Side-chain swaps in a minibinder against a gamma-glutamylcyclotransferase AIG2-like domain-containing protein

The target was a gamma-glutamylcyclotransferase AIG2-like domain-containing protein.

Target sequence: MQTVFVYGTLRAGEVNDIREAAARNEIAEPNLLGTATVRGHLFDFGAYPGLVADEQGVDVIGDVYEIDDELVAVLDEIEAVFPGVEGRFLAREVMVKVDDNVVNCRFYPVTPHAAKGLPEIKSGDWVQYRTTR

Starting binder sequence: HLSGEEEEARQAAIRAYRKKLLKLWLYRNFLRGYIQADETQLAKAQAAEESAEVAKEKADLRKELRMLRSFLAQVLRDMAEGQAQLDAVEAL

Predicted structure:
């Protein structure tokens, strides 16, 4: 089991909801620990967001899950193997606060280059932005 | 009827095929998102005033879309094959 912070299409109720991914393929159900924030700038890629990590940014809202190691490996491979988009998303770690606990999470920010010229989601909230645009 | 050792091997194969199908399901979904995003950006570039920069952007997006669409087609074929393999093992 590993802990991940998801801020986009993998969030609860989003198109790639990580719980539905696991259930559809009979993988152990992700354990939702709560919501948290990561400092940075959130950008609109159209069908998905991208987070540029930056301590001087805004609070970007996400869900924190405890998930099966096999599912983490798949998420990591997605960032590594897609032709034309490899290197756009990075695999990194960040300390986040969930309620009163500090948790080290894996997350997938984008490079500043990948986000260049795209609209910024100033609220830091992909779900709110998607449902109101 | 399978022996205990043969049933253990069958269960291991089932788990392996399900993991492969999970990976391919996520690949398909993420590829659809990347393709949709690029299609949106290409439409914006096609509506923009022509320039050398806009022409390059359109060419780059078209190249990326060809690569992503080709990969999606392969993923869909692999999903069909993986499902058939799983069905065959489950039927034993």
């Amino acid at each position: 089991m590993q802990t991940v912070f998801v801020y986009g299409t993998l969030r609860a109720g989003e198109v790639n909801d990580i719980r539905e991914a696991a259930a559809r393929n009979e993988i152990a159900e992700p354990n939702l620990l709560g919501t948290a924030t990561v400092r940075g700038h959130l950008f609109d890629f159209g069908a998905y967001p991208g987070l540029v990590a930056d301590e001087q940014g805004v609070d970007v809202i996400g869900d924190v899950y405890e998930i099966d190691d096999e599912l983490v490996a798949v998420l990591d491979e997605i960032e590594a193997v897609f032709p034309g988009v490899e290197g756009r998303f990075l695999a990194r770690e960040v300390m986040v606060k969930v309620d009163d606990n500090v948790v080290n999470c894996r997350f997938y920010p984008v490079t500043p280059h990948a986000a260049k010229g795209l609209p910024e989601i100033k609220s830091g909230d992909w779900v709110q932005y998607r449902t109101t645009r | 009827h399978l022996s205990g050792e043969e049933e253990e091997a069958r269960q291991a194969a089932i788990r392996a095929y399900r993991k492969k199908l999970l990976k391919l399901w996520l690949y398909r979904n993420f590829l659809r998102g990347y393709i949709q995003a690029d299609e949106t950006q290409l439409a914006k570039a096609q509506a923009a005033e022509e320039s050398a920069e806009v022409a390059k952007e359109k060419a780059d997006l078209r190249k990326e879309l060809r690569m992503l669409r080709s990969f999606l087609a392969q993923v869909l074929r692999d999903m069909a094959e993986g499902q058939a393999q799983l069905d065959a093992v489950e039927a034993l």

All structures and binding effects described here were computed, and none was measured.

1. The Phe30Asn mutant was predicted to be less able to bind the target than the starting design. Phe30, in the binder's first helix, had rested against target Leu10, Asn16, Ile78 and Phe82, whereas asparagine made only a hydrogen bond to Asn16. Other contacts shifted too, but losing that largely hydrophobic packing was the likely cost in this design.

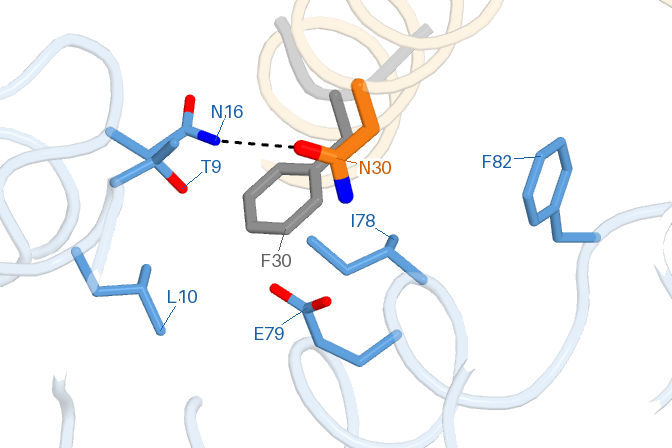
Phe30Asn with target Leu10, Asn16, Ile78 and Phe82, showing the old side chain in gray, the new one in orange and target residues in blue. These views use one predicted model apiece and draw its polar contacts as dashes; the text follows the consensus of the predictions, so the two can differ.

2. Leu26Val, in the first helix, was a probable impairment to computed binding. Leucine had touched target Val74, and valine met Ile78 instead. Both side chains are hydrophobic, but valine is shorter and branches next to the backbone, so reduced reach or a poorer fit to the helix may have been responsible.

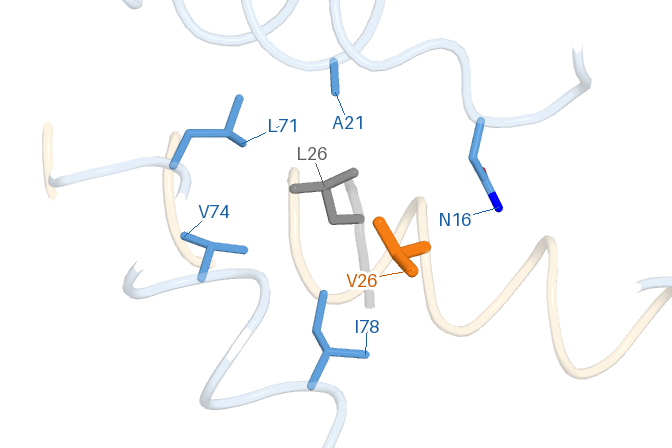
Leu26Val with target Val74 and Ile78.

3. According to the structural model, Ala37Ser left binding about the same. This first-helix alanine had only grazed target Phe45, Ala47 and Tyr48. Serine added a hydrogen bond to the backbone of Phe45, while binder Leu22 lost its backbone bond to target Asn25. An exposed hydrogen bond often earns little because it replaces one with water.

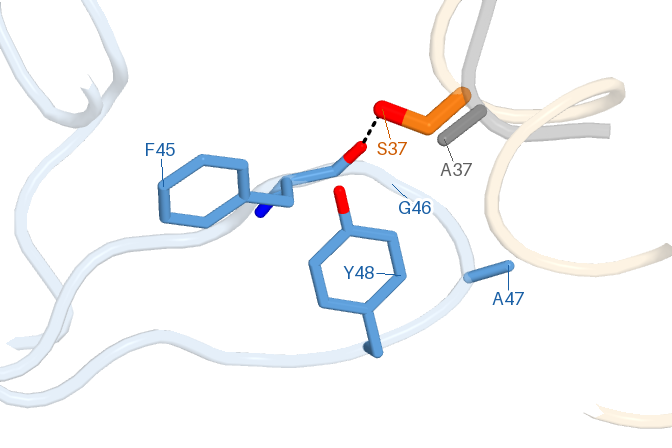
Ala37Ser beside target Phe45, Ala47 and Tyr48.

4. The computation placed Asn29Ser level with the best design so far, still the starting sequence. Both side chains hydrogen-bonded from the first helix to Asn16 in a target loop, so the smaller polar group apparently did the same job. The backbone bond from binder Leu22 to target Asn25 disappeared without evident cost.

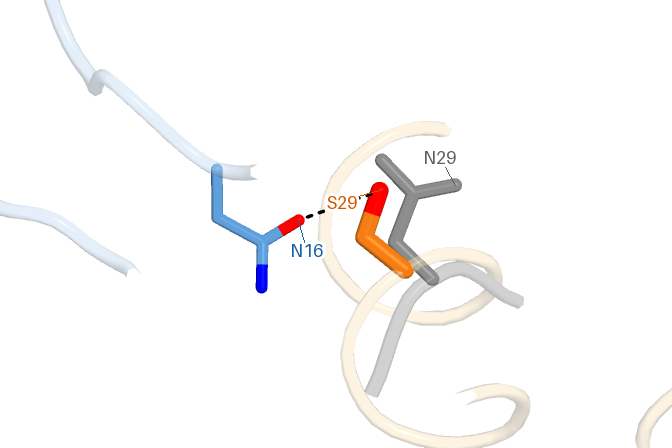
Asn29Ser with target Asn16.

5. The Leu22Thr mutant was expected to bind the target about as well as the starting design. Threonine preserved this first-helix position's contacts with target Ala21, Asn25 and Ile27, added Leu71, and made a hydrogen bond to Asn25 in place of the backbone one. Binder Trp25 and Asn29 also settled against target Asn16, yet the added contacts brought no advantage.

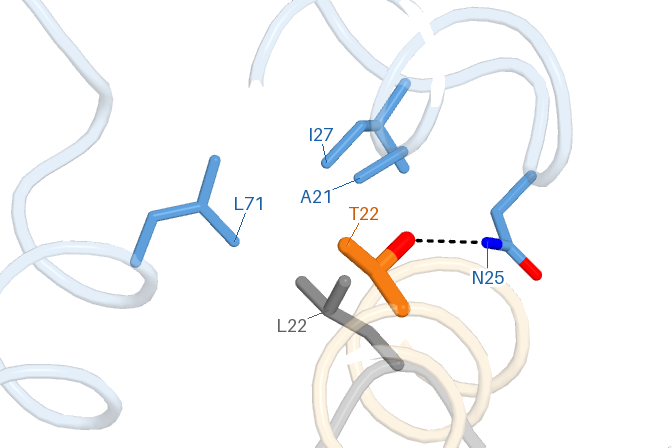
Leu22Thr among target Ala21, Asn25, Ile27 and Leu71.

6. Trp25His was a probable wash in the predictions. Tryptophan had reached from the first helix to target Ala21 and Arg24, while histidine only brushed Asn25. Several nearby hydrophobic contacts went as well. A new salt bridge between binder Asp38 and target Arg88 may have offset those losses.

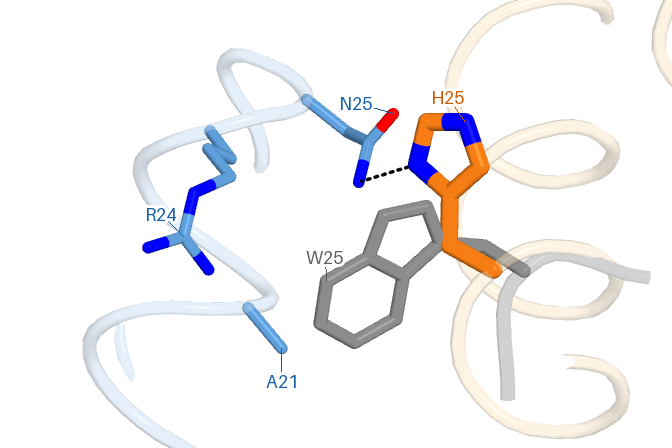
Trp25His near target Ala21, Arg24 and Asn25.

7. In the model, Phe30Gln decreased binding to the target. The swap removed the ring that had lain against target Leu10, Asn16, Ile78 and Phe82. The mutant could not be placed reliably on the target, so there were no new contacts from which to explain the result.

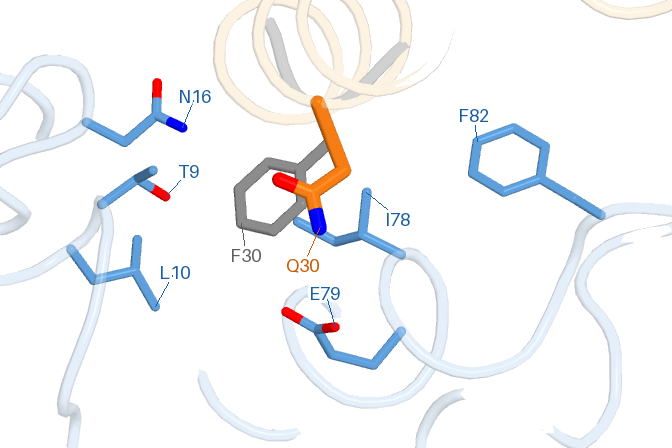
Phe30Gln with target Leu10, Asn16, Ile78 and Phe82.

8. Predicted binding put Leu22Gly above the best design so far, and the swap was carried forward. Glycine gave up leucine's packing against target Ala21, Asn25 and Ile27 but kept the backbone hydrogen bond to Asn25. Binder Lys19 and Lys23 both gained hydrogen bonds to that same asparagine, and Lys19 shifted its packing from target Glu70 to Glu26. Removing the side chain may have let the helix sit closer, outweighing the loss of binder Arg18's salt bridge to target Glu26 and binder Lys23's contact with target Val74.

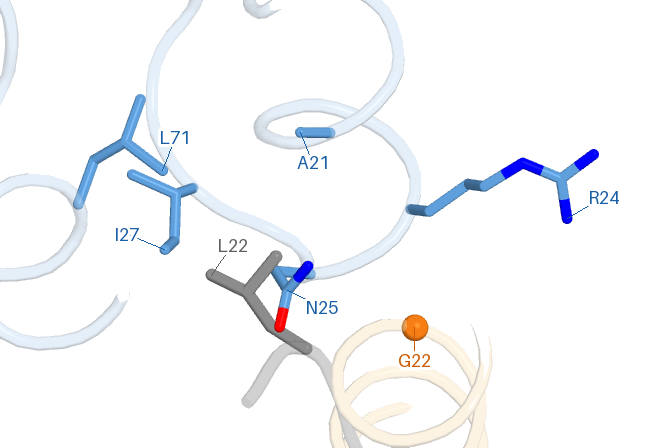
Leu22Gly facing target Ala21, Asn25 and Ile27.

9. Lys19Met was predicted to leave the binder less able to bind the target. This first-helix lysine had formed a salt bridge with target Glu70 and a hydrogen bond to the backbone of Asn25. Methionine lay against target Asn25 and Glu26 but made neither polar interaction, suggesting that the charged tip was what mattered.

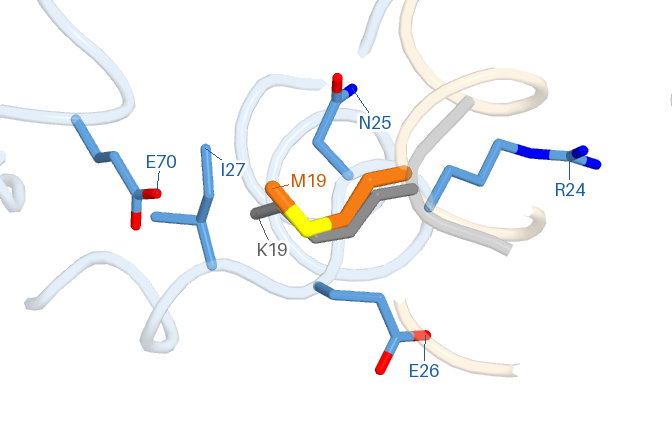
Lys19Met with target Asn25, Glu26 and Glu70.

10. Ala37Phe was a probable improvement in modelled binding, and it was kept alongside Leu22Gly. In the best design so far, alanine had contacted only target Tyr48, whereas phenylalanine reached Phe45, Tyr48, Arg88 and Leu118. The ring plausibly covered a surface among the target's loops that alanine and serine were too small to span. Binder Gln36 and Met67 lost their respective contacts with target Ala47 and Pro83.

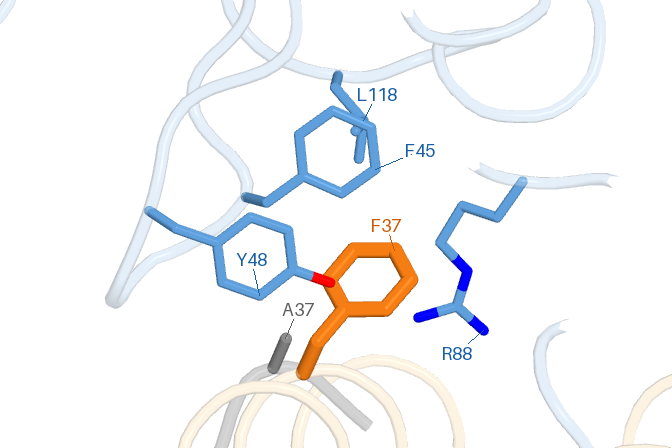
Ala37Phe among target Phe45, Tyr48, Arg88 and Leu118.

11. According to the structural model, Gly22Asn sharply decreased binding. Asparagine kept the backbone bond to target Asn25 and added hydrogen bonds to Asn25 and the backbone of Ala21. However, binder Lys19 lost its hold on target Asn25 and Glu26, and binder Trp25 lost target Glu20. A side chain here probably obstructed the close fit that glycine allowed, even while making bonds of its own.

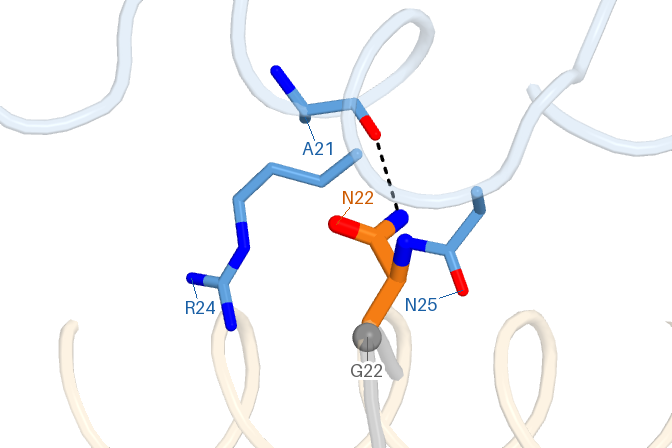
Gly22Asn facing target Ala21, Arg24 and Asn25.

12. The computation ranked Trp25Phe below the best design so far. Tryptophan by now spanned Glu20, Ala21 and Arg24 on a target helix, and phenylalanine retained only Arg24. Binder Gly22 also lost its backbone bond to target Asn25. Since histidine had been tolerated in the starting design, the larger ring may have become important only after the intervening swaps.

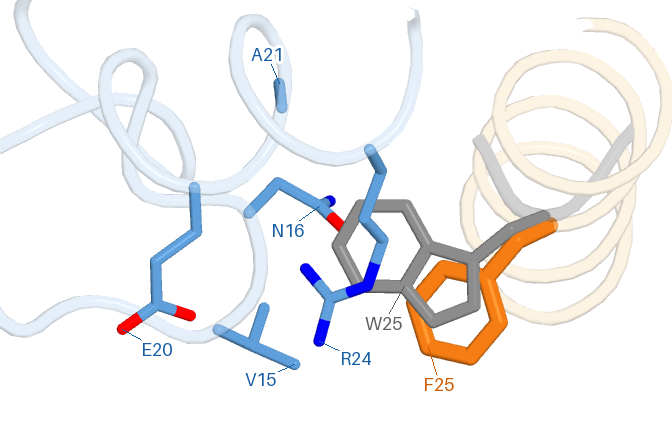
Trp25Phe beside target Glu20, Ala21 and Arg24.

13. The Gln36Gly mutant was expected to be about as able to bind as the best design so far. Glutamine, in the first helix, had only skimmed target Gly46 and Ala47, and glycine made no lasting contact. There was apparently little to lose at this edge of the interface.

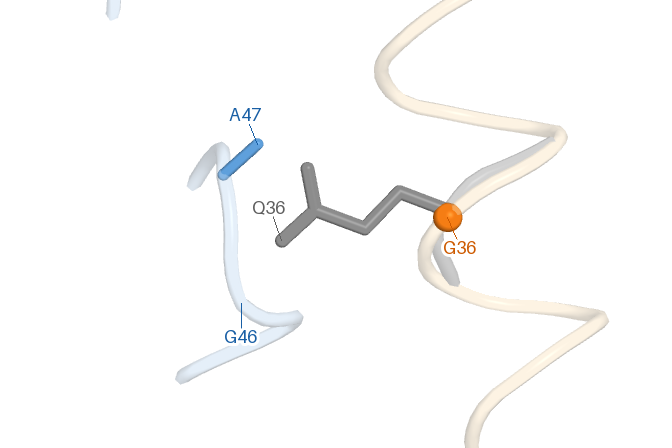
Gln36Gly near target Gly46 and Ala47.

14. Met67His, in the binder's second helix, was computed to be a probable wash. Methionine had been in marginal contact with target Gly84, and histidine found no consistent partner. With so little of either side chain engaged, the change in polarity seemed unimportant.

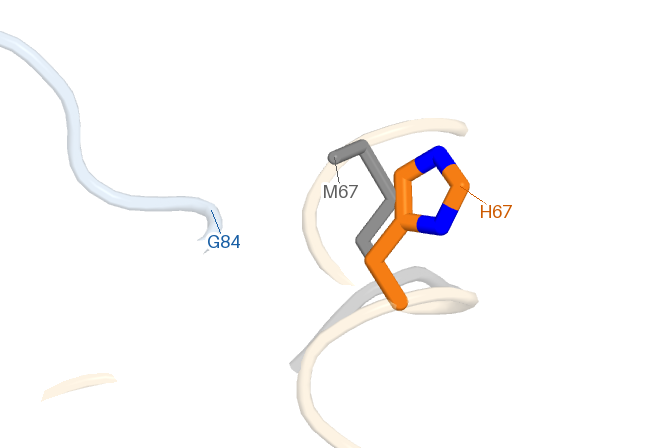
Met67His near target Gly84.

15. In the model, Tyr27Gly left binding essentially unaffected. This first-helix tyrosine had hydrogen-bonded to target Glu77 and leaned on Ile78 and Phe82, which glycine scarcely reached. Binder Met67 gained a contact with target Gly84, but the contacts did not explain why so large a deletion was tolerated.

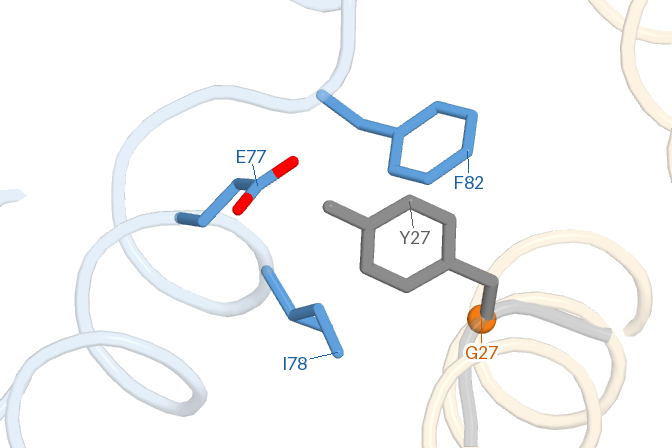
Tyr27Gly with target Glu77, Ile78 and Phe82.

16. Predicted binding placed Arg18Lys level with the best design so far. Both side chains extended from the first helix to lie against target Glu26, and binder Tyr27 picked up packing against target Glu77. One long, positively charged residue seemed to serve as well as the other beside Glu26.

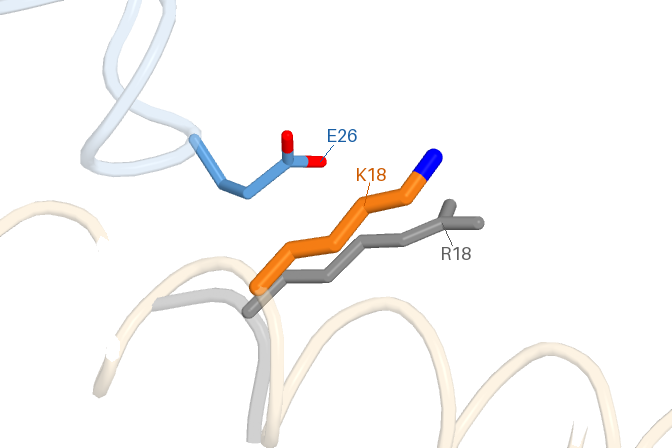
Arg18Lys beside target Glu26.

17. Phe30Asn, made in the design carrying Gly22 and Phe37, was predicted to leave the binder better able to bind, and it was carried forward. Phenylalanine had by then been touching target Asn16, Ile78 and Glu79, without its original partners Leu10 and Phe82. Asparagine hydrogen-bonded to Asn16 and touched Phe82. Binder Lys23 and Tyr27 also gained packing against target Glu77, as did binder Trp25 against target Asn16. The same swap had hurt the starting design, so the earlier changes may have reseated the helix in a way that suited a small polar residue better than a ring.

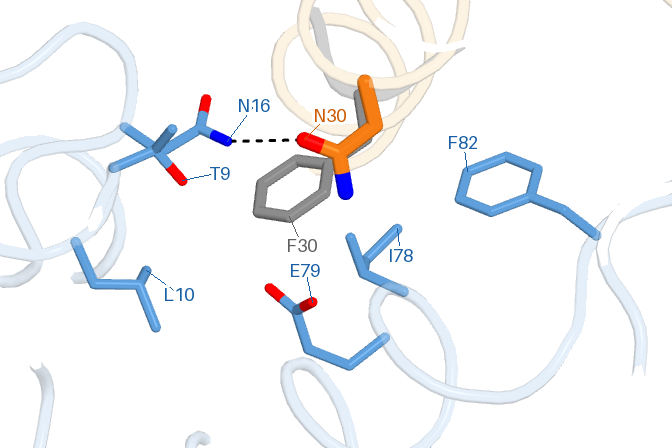
Phe30Asn with target Asn16, Ile78, Glu79 and Phe82.

18. Trp25Glu was a probable impairment to predicted binding. Tryptophan had covered target Asn16, Glu20, Ala21 and Arg24, whereas glutamate engaged only Arg24, forming a salt bridge with it. Neither that charge pair nor a new contact between binder Leu68 and target Gly84 appeared to replace the ring's broad coverage in this design.

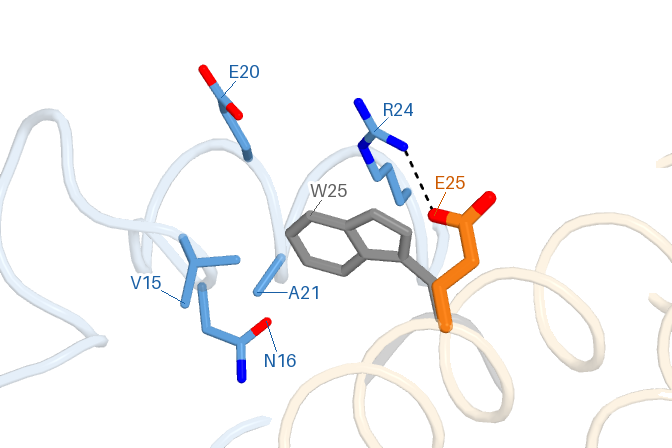
Trp25Glu with target Asn16, Glu20, Ala21 and Arg24.

19. According to the structural model, Tyr34Phe left binding about the same, and tyrosine stayed. Either ring at this first-helix position nestled against target Tyr48, Phe82 and Val85, suggesting that the hydroxyl contributed little. Binder Phe37 lost its contact with target Arg88 without a clear penalty.

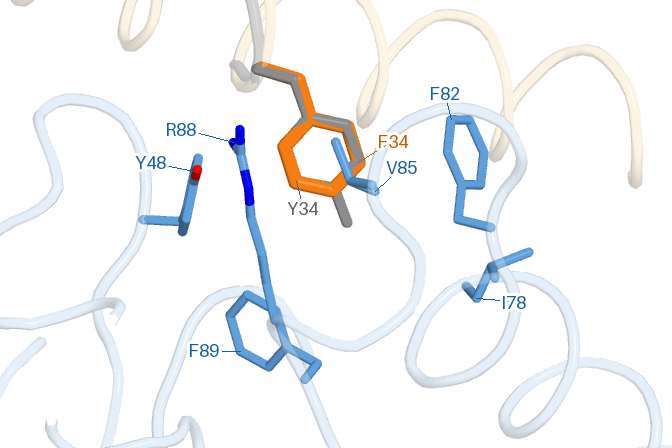
Tyr34Phe among target Tyr48, Phe82 and Val85.

The best design overall combined Leu22Gly, Phe30Asn and Ala37Phe. It ranked far above the starting design in predicted binding, and its interface was modelled with confidence.

Final binder sequence: HLSGEEEEARQAAIRAYRKKLGKLWLYRNNLRGYIQFDETQLAKAQAAEESAEVAKEKADLRKELRMLRSFLAQVLRDMAEGQAQLDAVEAL

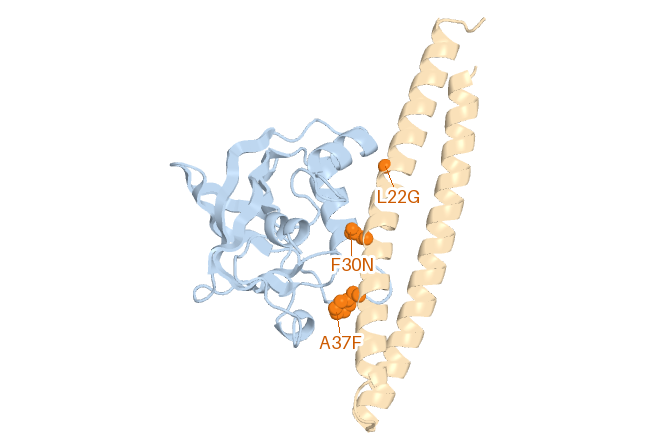
The whole final complex, with the target in pale blue, the binder in pale orange and the side chains that differ from the start as orange spheres.

The predictions favored a binder whose first helix carried most of the interface. At one end, they preferred glycine at binder position 22, opposite target Asn25, and lysine at position 19 to link that asparagine's backbone with target Glu70. In the middle, they preferred leucine over valine at binder position 26. Once Gly22 and Phe37 were present, they also favored tryptophan at 25, spread across the target helix, and asparagine at 30, bonded to target Asn16. At the other end, they favored aromatic packing, with phenylalanine at 37 against target Phe45, Arg88 and Leu118, and either tyrosine or phenylalanine at 34. Salt bridges from binder Lys23 to target Glu77 and from binder Asp38 and Glu64 to target Arg88 also appeared in the final model, as did packing of binder Leu31 and Phe71 against target Phe82, but no swap tested these.

Binder positions 18, 27, 29, 36 and 67 each tolerated the one alternative tried. The predictions argued most strongly against replacing Gly22 with asparagine, and also against removing the charge at 19 or shrinking Trp25 in the later designs. Extra hydrogen bonds or salt bridges did not by themselves improve predicted binding, and the preference at position 30 depended on the rest of the binder, so a swap rejected in one design could be worth trying again in another.